# Minibinder mutations against a DUF4279 protein

The target is a DUF4279 domain-containing protein from Bacillota.

Target sequence: MEKPKVKVEFIITGDKLDFNLVNLITDRLKIKPNRYWIKGDTIEGANIRNIDTCWEVCTDYEESYYINDQLTKIISKIKYKKDIINDITETYDLECLFSISTNFRNGQTPAMVLEKDIIEFASDIKAEIYFDLYSYYTLEHLLEEDEFWREFDKS

Starting binder sequence: MPKWLPRSEVKSILREVVEDADSQEEAMDIVRRHGEFGYVEPKKPGWRRSATVSVEDDEVIVMFRDSYRRR

Predicted starting complex, target first:
Amino acid sequence: MEKPKVKVEFIITGDKLDFNLVNLITDRLKIKPNRYWIKGDTIEGANIRNIDTCWEVCTDYEESYYINDQLTKIISKIKYKKDIINDITETYDLECLFSISTNFRNGQTPAMVLEKDIIEFASDIKAEIYFDLYSYYTLEHLLEEDEFWREFDKS
Amino acid sequence: MPKWLPRSEVKSILREVVEDADSQEEAMDIVRRHGEFGYVEPKKPGWRRSATVSVEDDEVIVMFRDSYRRR
């Protein structure tokens, strides 16, 4: 029985975000992003170009039963920087968001609760919260039946 | 990169795996002959579901991804 895994990302993005603004964000927040990419640059080893520009700070995927643990790790890095974040996003017409990715098997999700302080923090910086859910089923579940096929057939 | 197929065709292949394989190894062999395959369907504006079928760590795995991007 594998535990669910959770990764949380805080992302600044927008149509006007470019390399100069990525550097400005890094310098003003005094946070080195875990990743950034620039719209139009090629993805390494692929014949594909980035469709957007992003500056992000994230956790690794971690075994977790409770998404707030990873949310709290990310928020702790930026919790005293709300005014700077808001100044950047308002001045340059950017947006920010949290992305919560879960990787789980056979319906064993982490607890997906957004506590009041997390909701208030996200609201204060005008961040939306997105989920990206990866659900894995084994052949054993295919054989055991109706729940898998109802999930597969879901419109 | 998965071979993207209509959902009905993915279902047909998974039925073959479930109904025709006599063992885990035979189920894996059926999936291996197809390679990784799956479907992608929009649900609502900005919301997509995909499903992929593959062999990972000596198991047949079906992975659903549900994601939302407003833009």
């Amino acid at each position: 029985m594998e535990k669910p895994k959770v990764k949380v990302e805080f992302i600044i993005t927008g149509d006007k975000l470019d390399f100069n603004l990525v550097n400005l964000i890094t310098d003003r927040l005094k946070i080195k992003p875990n990743r950034y990419w620039i719209k139009g640059d090629t993805i390494e080893g692929a014949n594909i170009r980035n469709i957007d520009t992003c500056w992000e700070v994230c956790t690794d995927y971690e075994e977790s039963y409770y998404i707030n643990d990873q949310l709290t790790k990310i928020i702790s890095k930026i919790k005293y920087k709300k005014d700077i974040i808001n100044d950047i996003t308002e001045t340059y017409d950017l947006e920010c968001l949290f992305s919560i990715s879960t990787n789980f098997r056979n319906g064993q999700t982490p607890a997906m609760v957004l506590e009041k302080d997390i909701i208030e923090f996200a609201s204060d910086i005008k961040a939306e919260i997105y989920f990206d859910l990866y659900s894995y089923y084994t052949l054993e579940h295919l054989l055991e039946e109706d729940e898998f096929w109802r999930e597969f057939d879901k419109s | 990169m998965p071979k993207w197929l209509p959902r009905s065709e993915v279902k047909s292949i998974l039925r073959e795996v479930v109904e025709d394989a006599d063992s885990q190894e035979e189920a894996m062999d059926i999936v291996r002959r197809h390679g990784e395959f799956g479907y992608v369907e929009p649900k609502k504006p900005g919301w997509r579901r995909s499903a992929t079928v593959s062999v990972e760590d000596d198991e047949v795995i079906v992975m659903f991804r549900d994601s939302y991007r407003r833009r």

Every structure and binding outcome here comes from computation, not from experiment.

## 1. K43F

Does K43F leave predicted binding unchanged from the baseline, the best binder so far? No, binding goes down. In the binder's first strand, K43 hydrogen-bonds to the backbone of target K154 and S155. Phenylalanine rests against K154 but has no side-chain donor, which probably explains the drop. The starting binder remains the baseline.

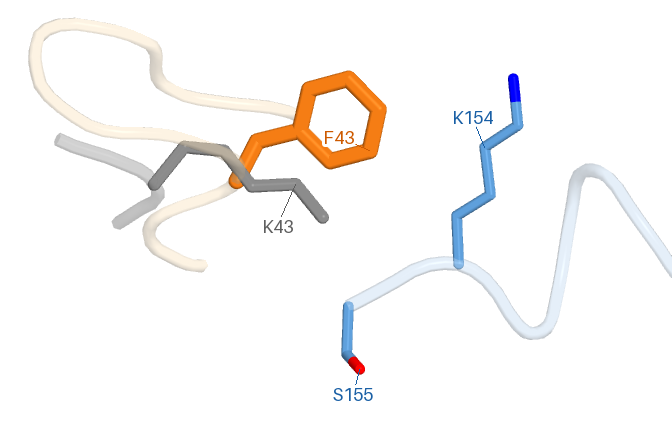
K43F near target K154 and S155, with the old side chain gray, the new one orange and target residues blue. These views use one predicted model apiece and draw its polar contacts as dashes; only those that persist from model to model count as bonds in the text.

## 2. V62D

If we swap in V62D, is the binder predicted to hold the target any differently? Yes, it loses much of its hold. V62, in the binder's third strand, pairs backbones with target Y137 and nestles against L142 and F148. The variant has no reliable modelled placement, so its contacts are unknown. Burying a charge among these nonpolar residues is likely costly. V62 stays.

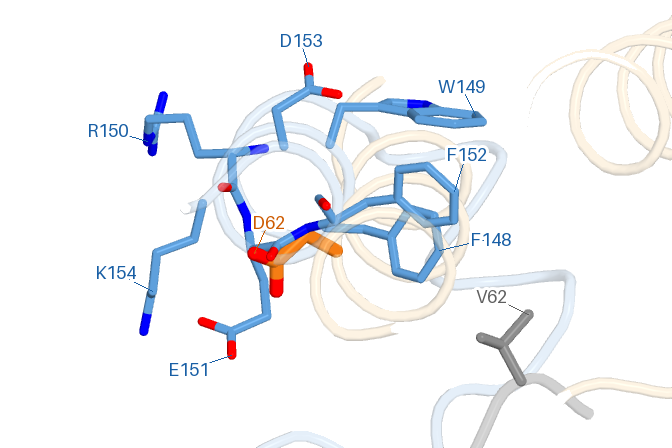
V62D laid onto the earlier design's pose, with target residues F148 through K154.

## 3. R65E

Can R65E out-bind the baseline in the prediction? No, it falls short. R65, also in the third strand, forms a salt bridge with target D132 and both hydrogen-bonds to and lies against Y134. Glutamate preserves the Y134 contacts but puts a negative charge near D132. The missing salt bridge is the likely cause, and R65 stays.

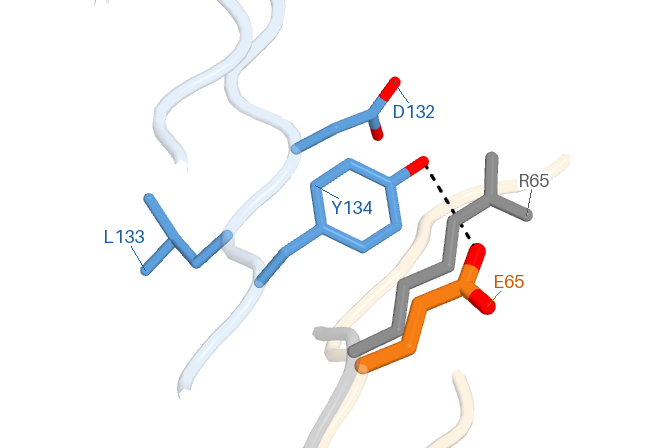
R65E with target D132, L133 and Y134.

## 4. F64N

Is predicted binding lower or higher after F64N? Lower. This third-strand phenylalanine touches target S135, Y137, F148, E151 and F152. Asparagine keeps the backbone hydrogen bond to S135 but gives up all that packing, and binder L14 also loses touch with target F148. A small polar side chain seems a poor filling for this aromatic-rich site, so F64 stays.

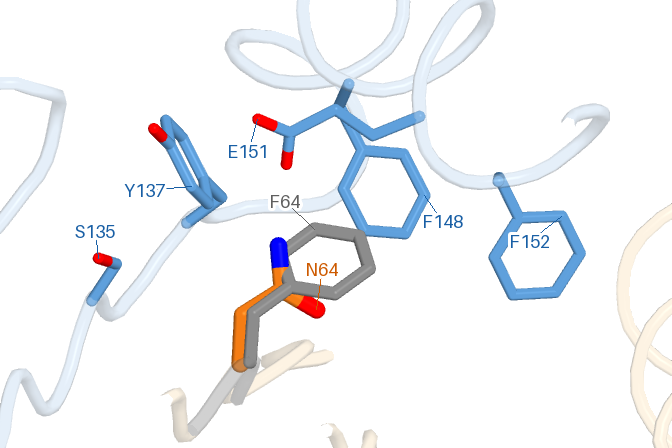
F64N with target S135, Y137, F148, E151 and F152.

## 5. M63S

Could M63S cost the binder some of its predicted grip? Yes, the grip loosens greatly. From the third strand, M63 reaches across the rings of target Y134 and Y136, whereas serine touches only Y136. Methionine's long, nonpolar chain probably covers these rings better, although the contacts only partly explain so large a drop. The mutation is discarded.

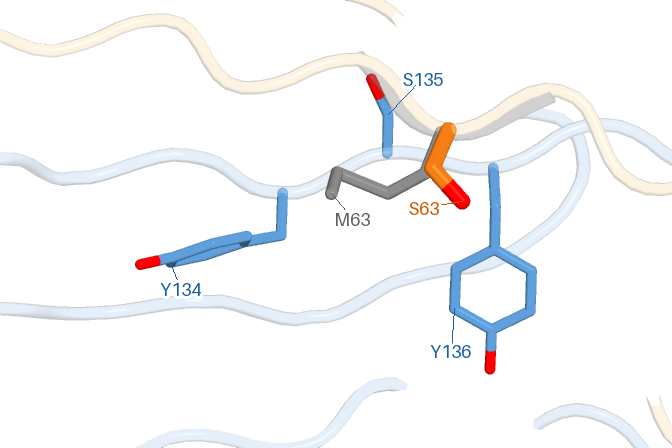
M63S with target Y134, S135 and Y136.

## 6. K11Y

Does K11Y leave predicted binding unchanged? No, binding goes up. In the binder's first helix, K11 lies against target W149 and F152 and forms a salt bridge with D153. Tyrosine gives up W149 and the bridge, and sits against F148, E151, F152 and S155.

Its neighbors adjust too. Binder R7 trades contacts with target F152 and D153 for a salt bridge with E151, while binder R15 now touches F152 and hydrogen-bonds to its backbone. The gain may reflect both the ring's fit among aromatic residues and this rearrangement. K11Y joins the baseline.

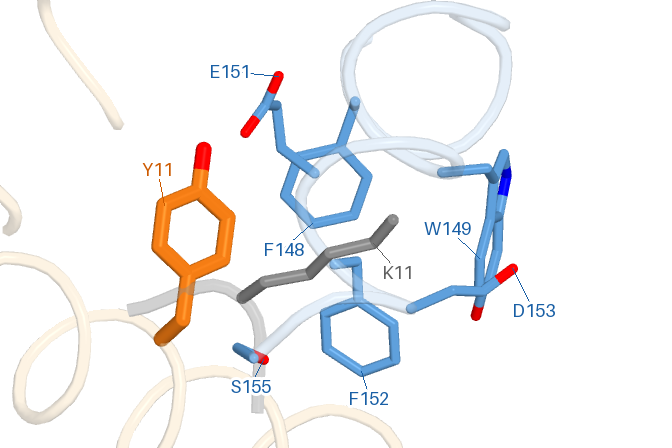
K11Y with target F148, W149, E151, F152, D153 and S155.

## 7. M1Y

With M1Y swapped in, is the binder expected to hold on any differently? Not really; about the same as before. Neither residue makes lasting contact with the target from this loop at the start of the binder, so the ring apparently has little to contribute. The baseline keeps M1.

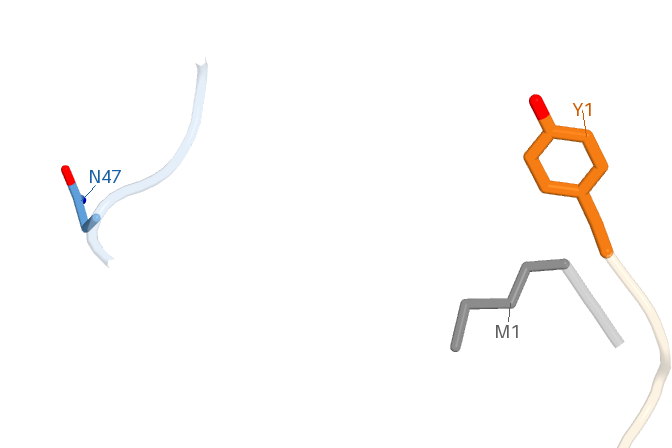
M1Y with target N47.

## 8. R65V

Is R65V predicted to out-bind the baseline? No, it falls short. Valine still touches target Y134 but can form neither the hydrogen bond to it nor the salt bridge with D132. Binder M63 also loses contact with Y134. Valine generally suits strands, but that does not appear to make up for arginine's charge and reach. R65 stays.

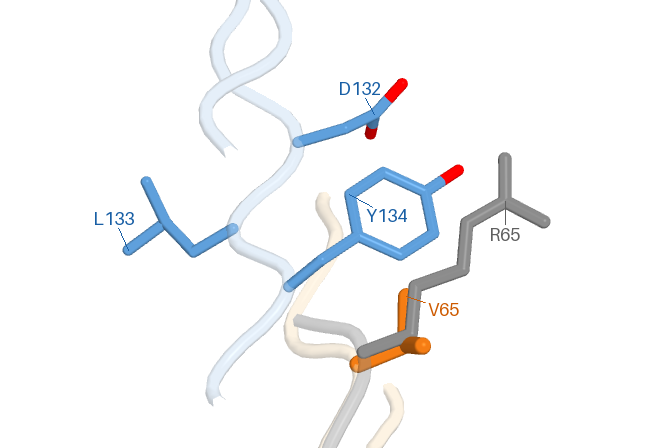
R65V with target D132, L133 and Y134.

## 9. V62I

Is modelled binding lower or higher after V62I? Neither; essentially the same. Isoleucine retains the backbone bond to target Y137 and the contact with L142, and also reaches L139. Farther away, binder R71 loses its salt bridge with target E95. The site seems to tolerate a slightly larger branched, nonpolar residue, but the baseline keeps valine.

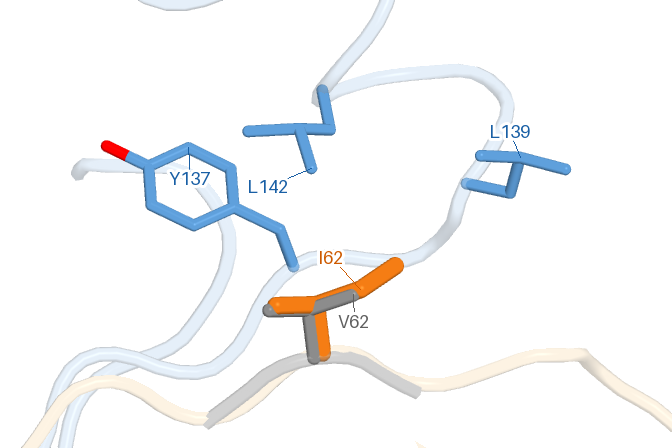
V62I with target Y137, L139 and L142.

## 10. R15H

Could R15H weaken the binder's predicted grip? No, the grip stays about as before. Like arginine, histidine at this first-helix position leans on target F152 and hydrogen-bonds to its backbone. It adds hydrogen bonds to S155, without evident benefit. Either side chain seems able to supply a donor and a packing surface, and R15 stays.

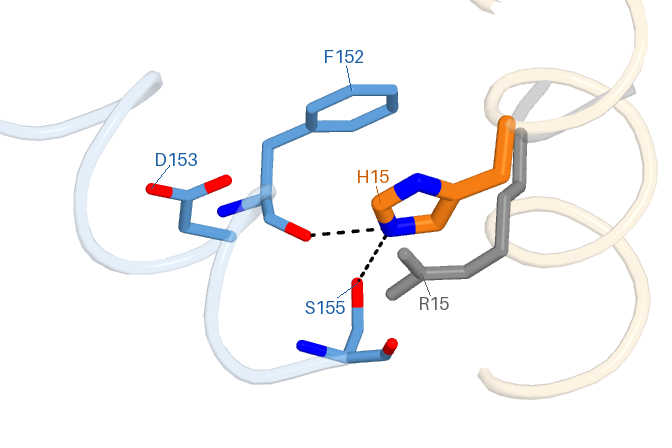
R15H with target F152, D153 and S155.

## 11. S67H

Does S67H leave computed binding unchanged? Yes, essentially unchanged. S67, in the third strand, only grazes target F131 and D132. The larger histidine settles against D132, while binder V18 loses contact with target L143. The position appears to have room for a ring without needing one, so S67 stays.

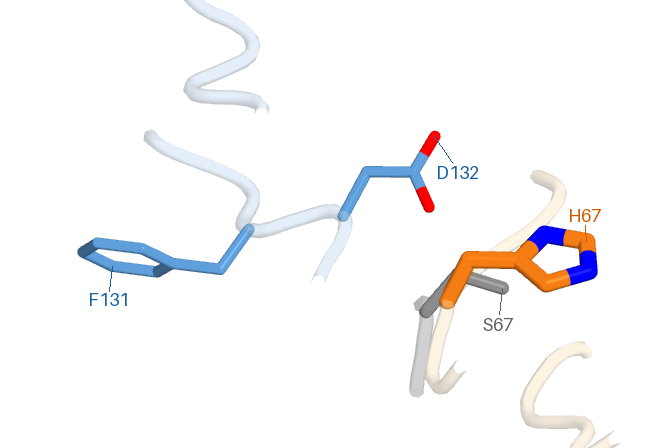
S67H with target F131 and D132.

## 12. R71Y

If we swap in R71Y, does the predicted hold change? Not really; it is much as before. R71, the binder's last residue, forms salt bridges with target D15 and E95. Tyrosine loses these and just brushes T13 and L97, while binder I61 gains contact with target Y136. Salt bridges from a possibly mobile chain end may be worth little. The baseline is unchanged.

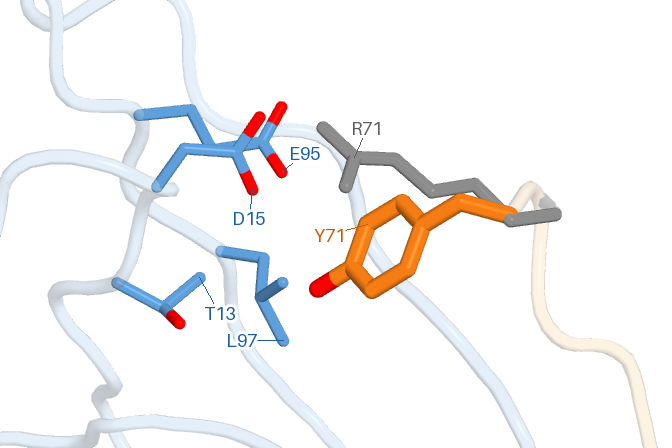
R71Y with target T13, D15, E95 and L97.

## 13. V60L

Can V60L out-bind the baseline in the model? No, it roughly ties. Both residues touch target L139 from the third strand and form a backbone hydrogen bond with it. Binder V18 again loses target L143. Either aliphatic side chain seems adequate beside L139, and V60 stays.

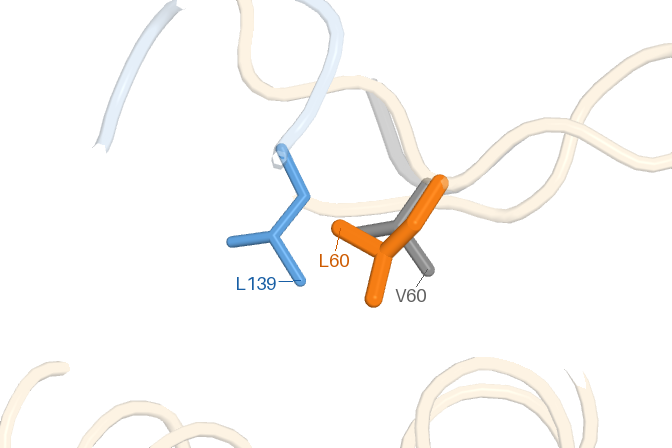
V60L with target L139.

## 14. R65M

Is binding predicted to be lower or higher after R65M? Lower. Methionine is long and flexible and still lies against target Y134, but the hydrogen bond and the D132 salt bridge disappear. Glutamate, valine and methionine all lose that bridge and all fare worse, which points to the positive charge as the important feature. R65 stays.

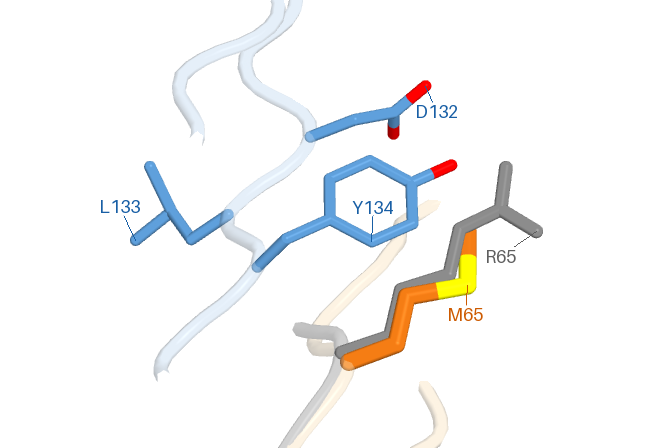
R65M with target D132, L133 and Y134.

## 15. V62W

Could V62W cost the binder some of its modelled grip? Yes, the grip loosens sharply. Tryptophan keeps the backbone bond to target Y137 and touches L142 and F148, but binder F64 loses its own contact with L142. The bulky ring may crowd its neighbor. Taken with aspartate and isoleucine, this suggests that position 62 needs both nonpolar character and modest size. V62 stays.

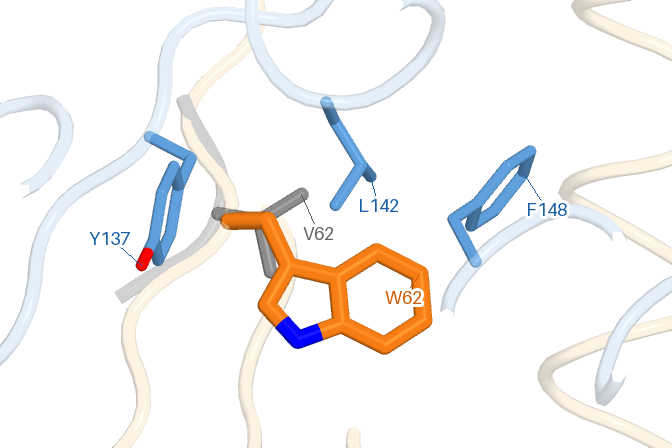
V62W with target Y137, L142 and F148.

## 16. P42E

Does P42E leave predicted binding unchanged? No, binding goes up. Neither residue at this first-strand position stays in contact with the target. Elsewhere, binder R7 gains a hydrogen bond to the backbone of target E151, and binder R69 hydrogen-bonds to target S99 and rests against Y130. The V18 contact with target L143 and the R71 salt bridge with target E95 are lost.

Replacing proline restores a backbone NH and may let the strand settle differently, but the contacts do not establish the cause. P42E joins the baseline.

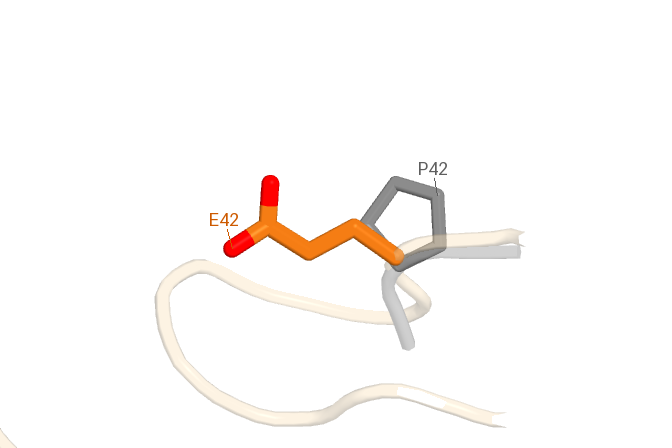
P42E, with no target residue close enough to be drawn.

## 17. R70K

If we swap in R70K, is the binder predicted to hold on any differently? Not really; about the same as before. From the binder's closing loop, lysine forms a salt bridge with target E128 just as arginine does. Either positive residue seems sufficient, and the baseline keeps R70.

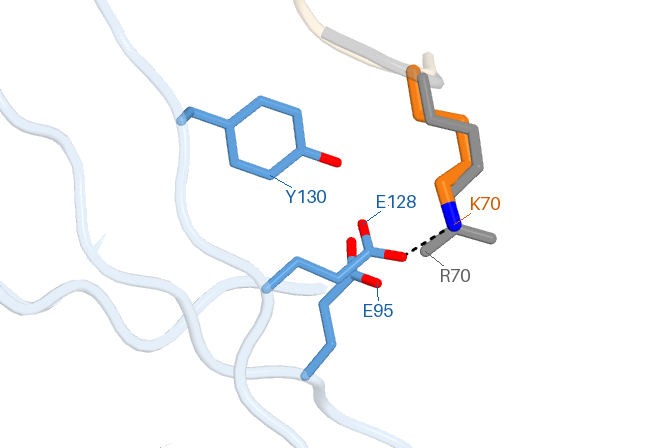
R70K with target E95, E128 and Y130.

## What the predictions favor

The best design carries K11Y and P42E. It is predicted to bind far better than the starting binder, and its interface is modelled with confidence.

Final binder sequence: MPKWLPRSEVYSILREVVEDADSQEEAMDIVRRHGEFGYVEEKKPGWRRSATVSVEDDEVIVMFRDSYRRR

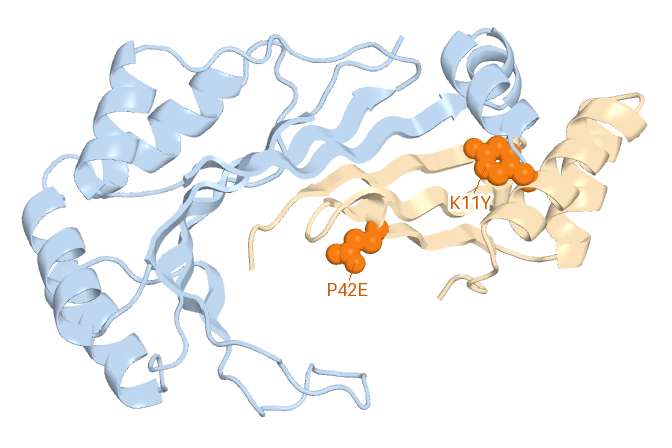
The final complex, with the target pale blue, the binder pale orange and side chains that differ from the start as orange spheres.

The predictions favor a binder strand running along the target's strand edge, with binder V60, V62, F64 and D66 making backbone hydrogen bonds to target L139, Y137, S135 and L133. Along this strand, they favor valine or isoleucine at 62 beside target L142, a large nonpolar ring at 64 against Y137, methionine at 63 across Y134 and Y136, and arginine at 65 facing D132. Valine or leucine serves at 60.

In the binder's first helix, tyrosine at 11 is preferred to lysine beside target F152, with arginine or histidine at 15 bonding to the target backbone. Glutamate is preferred to proline at 42, apparently indirectly. Either arginine or lysine at 70 pairs with target E128, while positions 1, 67 and 71 tolerate the substitutions tried.

The changes to avoid, by these predictions, are a negative charge or a bulky ring at 62, small polar residues at 63 or 64, loss of the positive charge at 65, and phenylalanine in place of K43.